Researcher: The target is the addiction module toxin RelE from Methanosarcina, possibly a single domain of it: MTDAYDLIFSDAFISSVKRIQKKDKKLYDSIKHKASEIVNNPYRYKNLRYDMSGLSRVHIGHFVLSFSIDEDTKTVTFEDFEHHDNAY

The starting binder is a nanobody, numbered sequentially rather than by an antibody scheme: EVQLQESGGGLVQAGGSLRLSCAASGRLLDWYDFGWFRQAPGKEREFVAEISWDGRSTYYADSVKGRFTISRDNAKNTVYLQMNSLKPEDTAVYYCAARLLGTSRYKYWGQGTQVTVSS

Predicted structure:
């Protein structure tokens, strides 16, 4: 691995995953695994530019992890984790 | 954001043992790798040991393999370094450090605890 990204969590993301931790351990563990994959290769999951939010999105079950990439700082920010119906 | 506080350092005779503790506070601590590093006077800080965020992997510097053991207790949010068969060359300030999810950079550091091994 020649490039490394820092990872930052928004308060919204933290609140969501803490709720999941209490209710669905399998989903919580899936989020952690996916997060590790994203930080190692954030462009594998990046969506096309027509997304008006400017966010990249990854599906985990019925939920969507939304994140942004700042190439100047080499930072990935996990912005939200929410049910698919609410992620648009 | 993670805060780290080391304890357990002190003076010990060569051949002896010492256990260092690192108390961690912050959010999502089970998402962090933790490591121990050390710095002797006049030398650069060097890697000692690491335990992965998922608890599946440990790694050791060659100079400490077989003598030191890293472990973590997620219920207490504490990381340990058990140091056996201590040698004078183990004398250093020992630092606990944390990094998120296997990112390459340890971003969070404690203030360090002195370990001195006498002959």

Where does it sit?

Modeller: All structures and binding effects here are computed, not measured. The site spans the target's helices from Asp11 to Asn40, the strand from Asp6 to Phe9, and the preceding loop. The binder's CDR1 meets Phe9 and the helices, CDR2 touches Lys32 and His33, and CDR3 reaches from the strand to Val39.

Researcher: What does p.Asp30Trp do in CDR1?

Modeller: It is strongly disfavored by the calculation and is dropped. Asp30 hydrogen-bonds to target Tyr28 and forms a salt bridge with Lys32. The mutant has no reliable pose, plausibly because a bulky, neutral ring cannot replace that carboxylate.

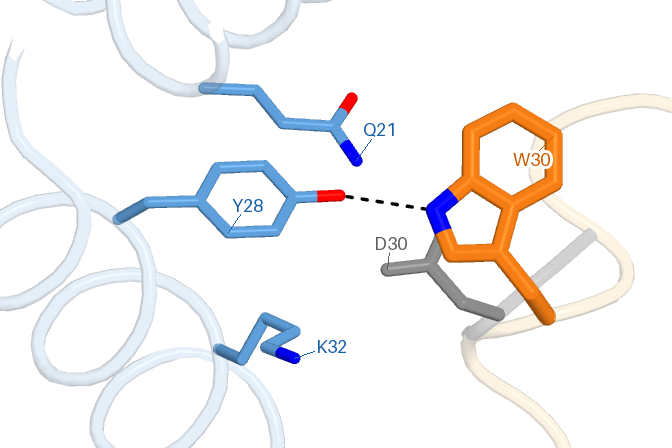
The p.Asp30Trp site near target Gln21, Tyr28 and Lys32, with the old side chain gray, the new one orange and target residues blue. These views use one predicted model apiece and draw its polar contacts as dashes; only those that persist from model to model count as bonds in the text.

Researcher: And p.Leu100Arg with p.Ser104Asp, in CDR3?

Modeller: Predicted binding is essentially unchanged, so the parent sequence stays. Arg100 preserves leucine's packing on target Leu7 and Phe9 and adds a hydrogen bond to the Leu7 backbone. Either residue at 104 only grazes target Ala4.

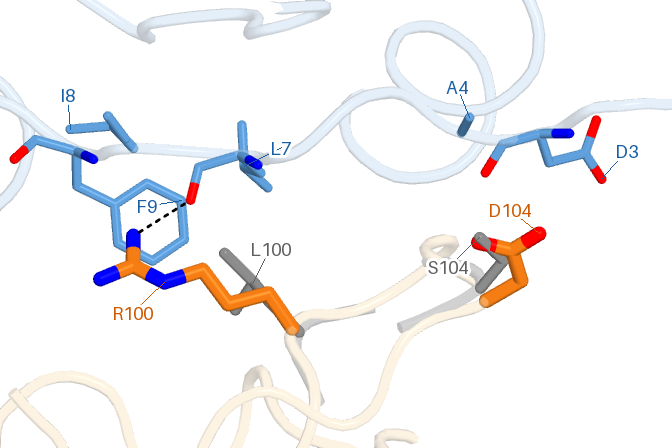
The changes p.Leu100Arg and p.Ser104Asp beside target Ala4, Leu7 and Phe9.

Researcher: What about p.Leu101Phe, also in CDR3?

Modeller: It is predicted to be harmless but no help, and is not kept. Leucine rests on target Ala35; phenylalanine lies against Lys32 and His33 instead, with a backbone hydrogen bond to Ser36.

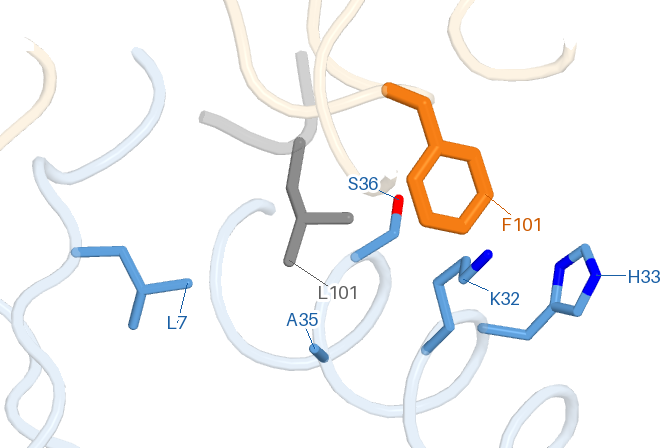
The change p.Leu101Phe among target Lys32, His33, Ala35 and Ser36.

Researcher: And p.Leu101Gln?

Modeller: Predicted affinity increases, making this the parent sequence. Gln101 trades packing on target Ala35 for a backbone hydrogen bond to Ser36, while the binder's Glu1 settles against Leu7, Ile8 and Phe9. Phenylalanine makes that bond too, so it cannot alone explain the gain.

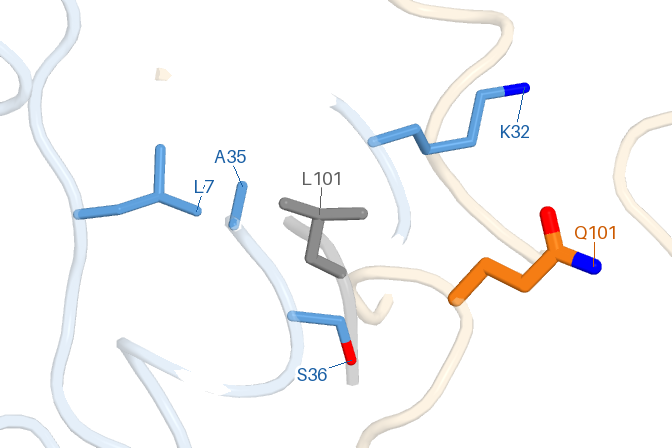
The change p.Leu101Gln near target Lys32, Ala35 and Ser36.

Researcher: What follows from p.Leu29Ile in CDR1 with p.Tyr108Arg in CDR3?

Modeller: Predicted binding is stronger, and both are carried forward. Position 29 makes no lasting contact either way. Tyr108 brushes target Leu7, and Arg108 brushes Asp6 as well. Elsewhere, binder Gln101 gains a hydrogen bond to the target's Lys32 backbone. Positive charge near Asp6 may help, but neither change is isolated.

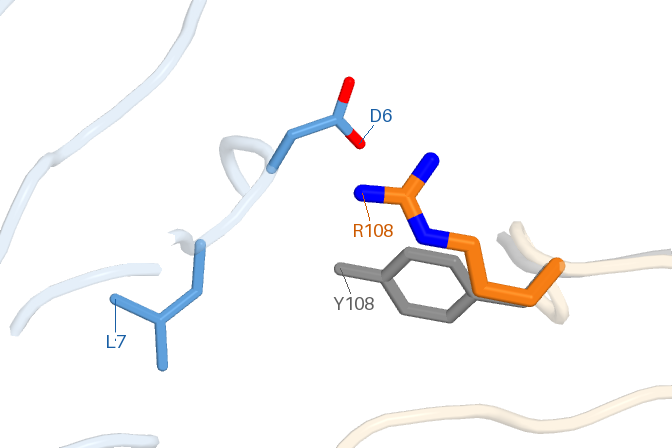
The change p.Tyr108Arg beside target Asp6 and Leu7.

Researcher: How about p.Trp31Gln in CDR1 with p.Arg105His in CDR3?

Modeller: The pair is predicted to be very harmful and is discarded. Trp31 nestles among target Phe9, Phe13, Tyr28, Ile31, Lys32 and Ala35, hydrogen-bonding to Tyr28, while Arg105 pairs with Asp3. No dependable pose emerges, perhaps because glutamine cannot fill that largely hydrophobic pocket and histidine is mostly uncharged.

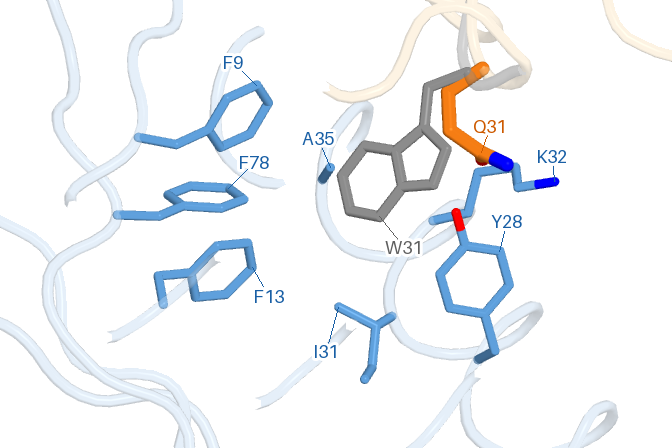
The change p.Trp31Gln, laid onto the parent sequence's pose, among target Phe9, Phe13, Tyr28 and Ile31.

Researcher: And p.Leu28Phe in CDR1 with p.Leu100Met?

Modeller: Predicted affinity decreases, so neither is kept. Leu28 sits on target Phe9, Ile14 and Val17; phenylalanine also reaches Phe13, Lys18 and Tyr28. However, binder Arg27 loses its bonds to Asp11 and the Phe9 backbone and approaches the like-charged Lys18. Met100 exchanges target Val39 for Lys32 and Ser36. More contact need not mean a better fit.

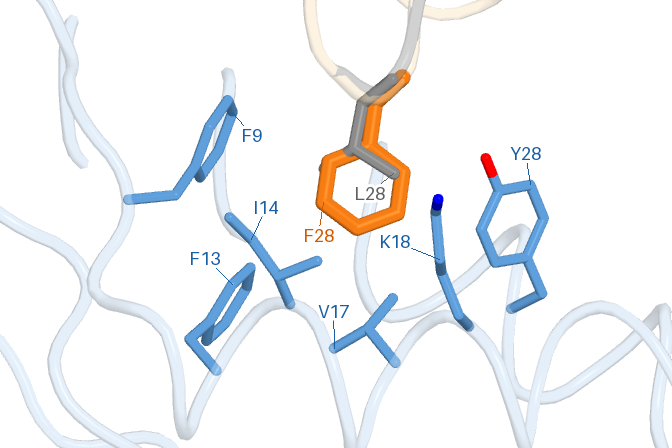
The change p.Leu28Phe near target Phe9, Ile14, Val17 and Lys18.

Researcher: What does p.Gln101Leu do on this background?

Modeller: It is predicted to weaken binding greatly, so glutamine stays. Leucine packs on target Ala35 and Ser36, but its side chain cannot hydrogen-bond to the Lys32 backbone, and the pose shifts. Glutamine's amide may help hold CDR3 in place.

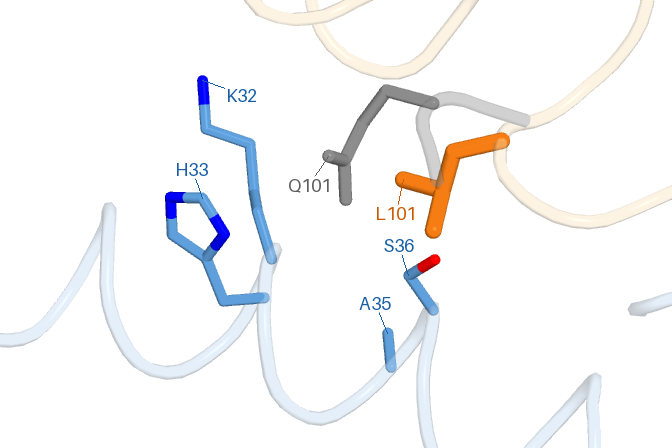
The change p.Gln101Leu beside target Lys32, Ala35 and Ser36.

Researcher: What about p.Leu28Asn with p.Arg105Lys?

Modeller: This mutant is disfavored by the calculation and set aside. Asn28 retains target Phe9 but loses Ile14 and Val17, whereas Lys105 preserves the salt bridge to Asp3. That suggests the cost lies in putting a polar residue on a greasy patch.

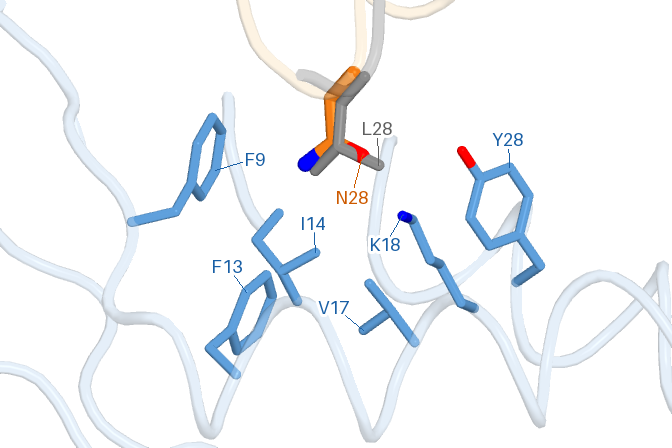
The change p.Leu28Asn facing target Phe9, Ile14 and Val17.

Researcher: And p.Leu100Tyr with p.Gly102Leu, both in CDR3?

Modeller: Predicted binding is much weaker, and the parent sequence stands. Tyr100 leaves target Val39 and hydrogen-bonds to the Lys32 backbone, which binder Gln101 releases. Leu102 keeps glycine's backbone bond to target Asn40 and adds packing on His33 and Ser36. The extra bulk may crowd the loop.

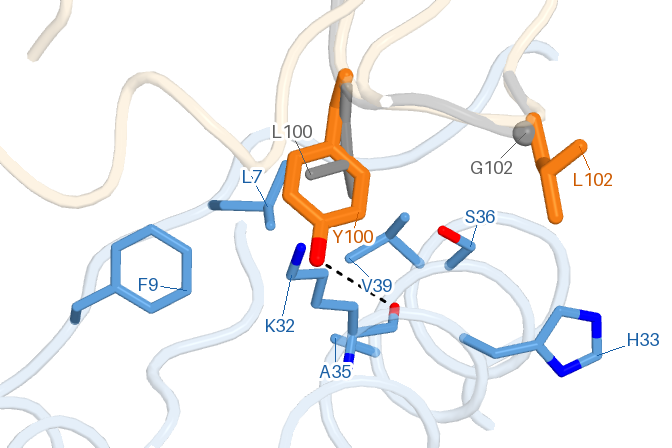
The changes p.Leu100Tyr and p.Gly102Leu near target Lys32, His33, Ser36 and Val39.

Researcher: How does p.Leu28Pro fare with p.Asp30Trp?

Modeller: Predicted affinity decreases sharply, and both are dropped. With no trustworthy pose, neither leucine's hydrophobic packing nor aspartate's polar bonds have a clear replacement. Trp30 alone already unsettles the prediction, so proline's share is unknown.

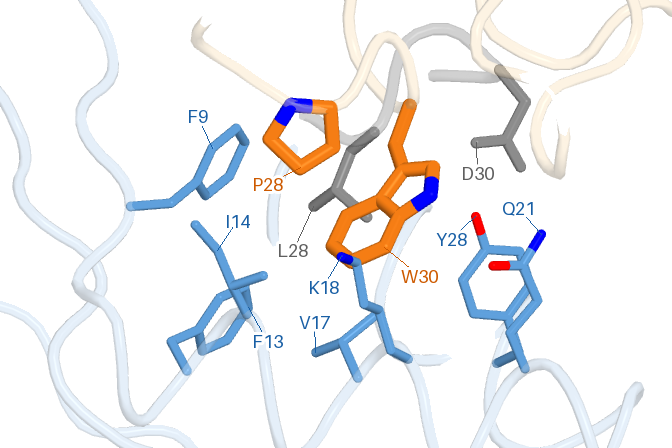
The changes p.Leu28Pro and p.Asp30Trp near target Phe9, Val17 and Tyr28.

Researcher: And p.Leu28Phe with p.Gly102Pro?

Modeller: These are predicted to weaken binding substantially and are not retained. Phe28 again spreads toward target Lys18, and binder Arg27 again loses Asp11 and the Phe9 backbone, suggesting that the ring displaces its neighbor. Pro102 touches target Ser36 but loses the Asn40 bond, possibly because proline has no backbone NH.

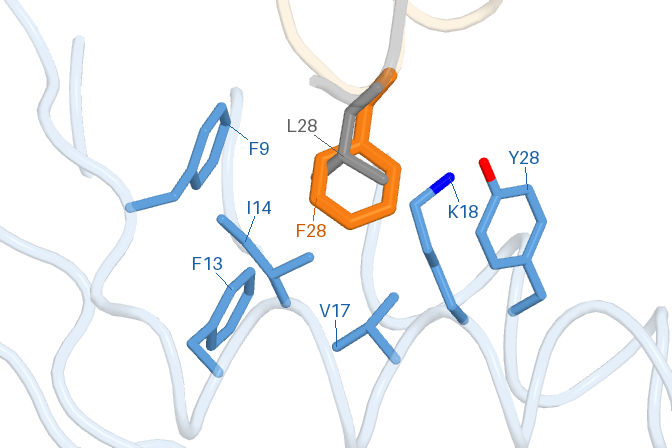
The change p.Leu28Phe among target Phe9, Phe13, Ile14 and Lys18.

Researcher: What about p.Trp31Ala with p.Arg105Asn?

Modeller: The calculation heavily disfavors this mutant, so it goes no further. Of tryptophan's partners, Ala31 touches only target Lys32. Asn105 hydrogen-bonds to the target's Ala4 backbone but forfeits the Asp3 salt bridge. The vacated pocket is probably the larger loss, though the changes are not separated.

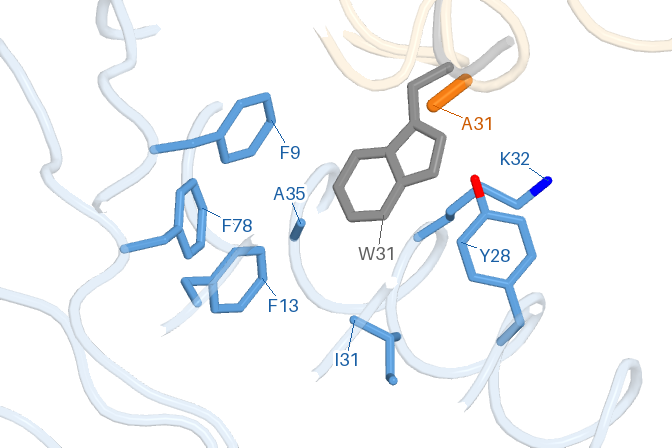
The change p.Trp31Ala among target Phe9, Phe13, Tyr28 and Lys32.

Researcher: And p.Asp30Glu with p.Leu100Lys?

Modeller: They are predicted to be highly harmful and are left behind. Glu30 keeps the bonds to target Tyr28 and Lys32 but no longer packs on Tyr28. Lys100 abandons Ala35 and Val39 for Phe9 and the Leu7 backbone, and the pose moves. Arg100 makes similar contacts at no apparent cost on the starting sequence, so charge alone is a doubtful explanation.

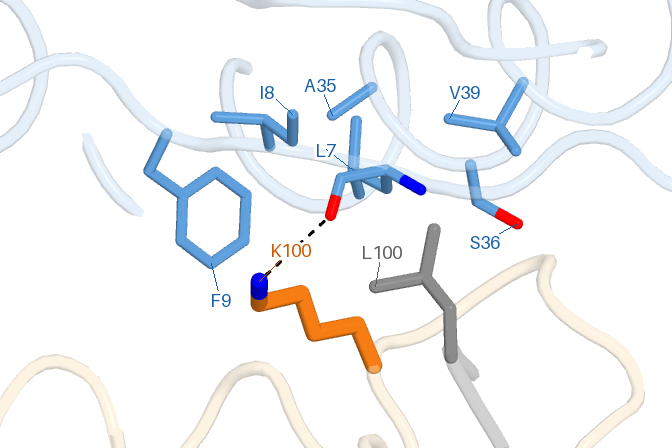
The change p.Leu100Lys near target Leu7, Phe9, Ala35 and Val39.

Researcher: What happens with p.Gln101Glu and p.Arg108Glu?

Modeller: Predicted binding is weaker, so neither is adopted. Glu101 swaps the bond to the target's Lys32 backbone for a salt bridge with its side chain, while binder Asp30 loses its own, as though the acids compete. Glu108 loses touch with the target, perhaps repelled by Asp6.

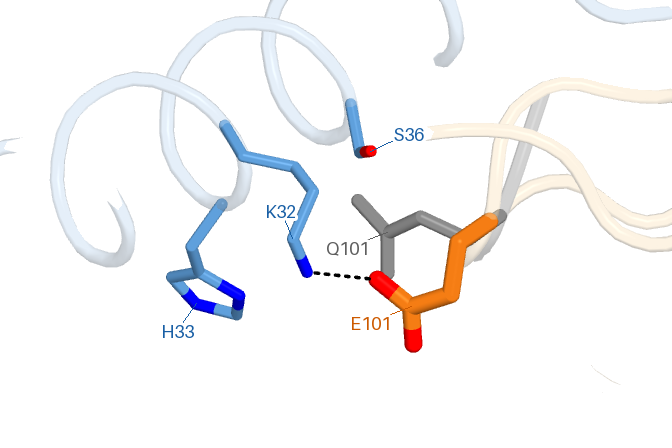
The change p.Gln101Glu beside target Lys32, His33 and Ser36.

Researcher: And p.Trp53Tyr in CDR2 with p.Lys107Arg in CDR3?

Modeller: Together they are predicted to strengthen binding, and both join the parent sequence. Tyr53 keeps tryptophan's packing on target Lys32 and adds packing and a hydrogen bond with His33. Arg107 retains lysine's bond to the target's Ala4 backbone and packs on Asp6, whose salt bridge passes to binder Arg108. Either change could be responsible.

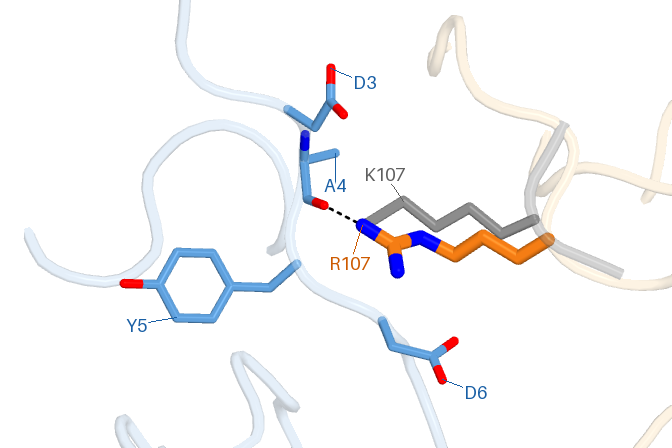
The change p.Lys107Arg beside target Ala4 and Asp6.

Researcher: Which design comes out best overall?

Modeller: The one carrying p.Leu29Ile, p.Trp53Tyr, p.Leu101Gln, p.Lys107Arg and p.Tyr108Arg: EVQLQESGGGLVQAGGSLRLSCAASGRLIDWYDFGWFRQAPGKEREFVAEISYDGRSTYYADSVKGRFTISRDNAKNTVYLQMNSLKPEDTAVYYCAARLQGTSRYRRWGQGTQVTVSS

Its predicted binding is much stronger than the starting nanobody's, and its interface is modelled with confidence.

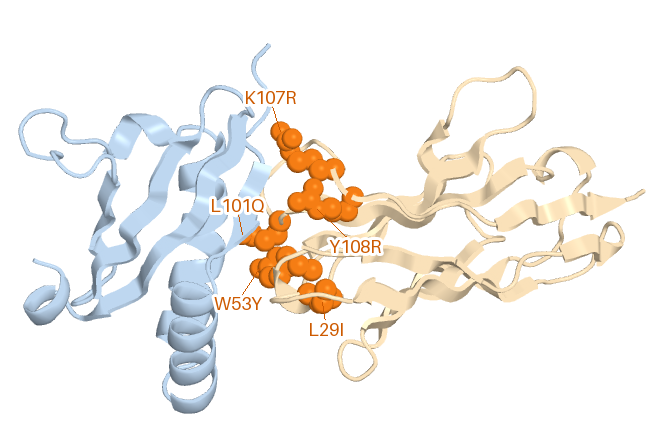
The whole final complex, target pale blue and binder pale orange, with side chains that differ from the start as orange spheres.

Researcher: So what does this target want from a binder?

Modeller: The predictions favor a hydrophobic center with polar anchors around it. In CDR1, that means tryptophan at 31 in the pocket by target Phe9 and Phe13, leucine at 28 on Ile14 and Val17, aspartate at 30 for Tyr28 and Lys32, and Arg27 free to reach Asp11. Along the target's Lys32-to-Asn40 stretch, they favor leucine at 100, glutamine's neutral amide at 101, glycine at 102 and probably tyrosine at 53. Basic side chains at 105, 107 and 108 appear to suit the target's acidic Asp3 and Asp6.

The calculations argue against tryptophan at 30 and leucine at 101. Judging from paired changes, they also discourage shrinking 31, making 28 aromatic or polar, crowding 100 and 102, and placing acids at 101 and 108.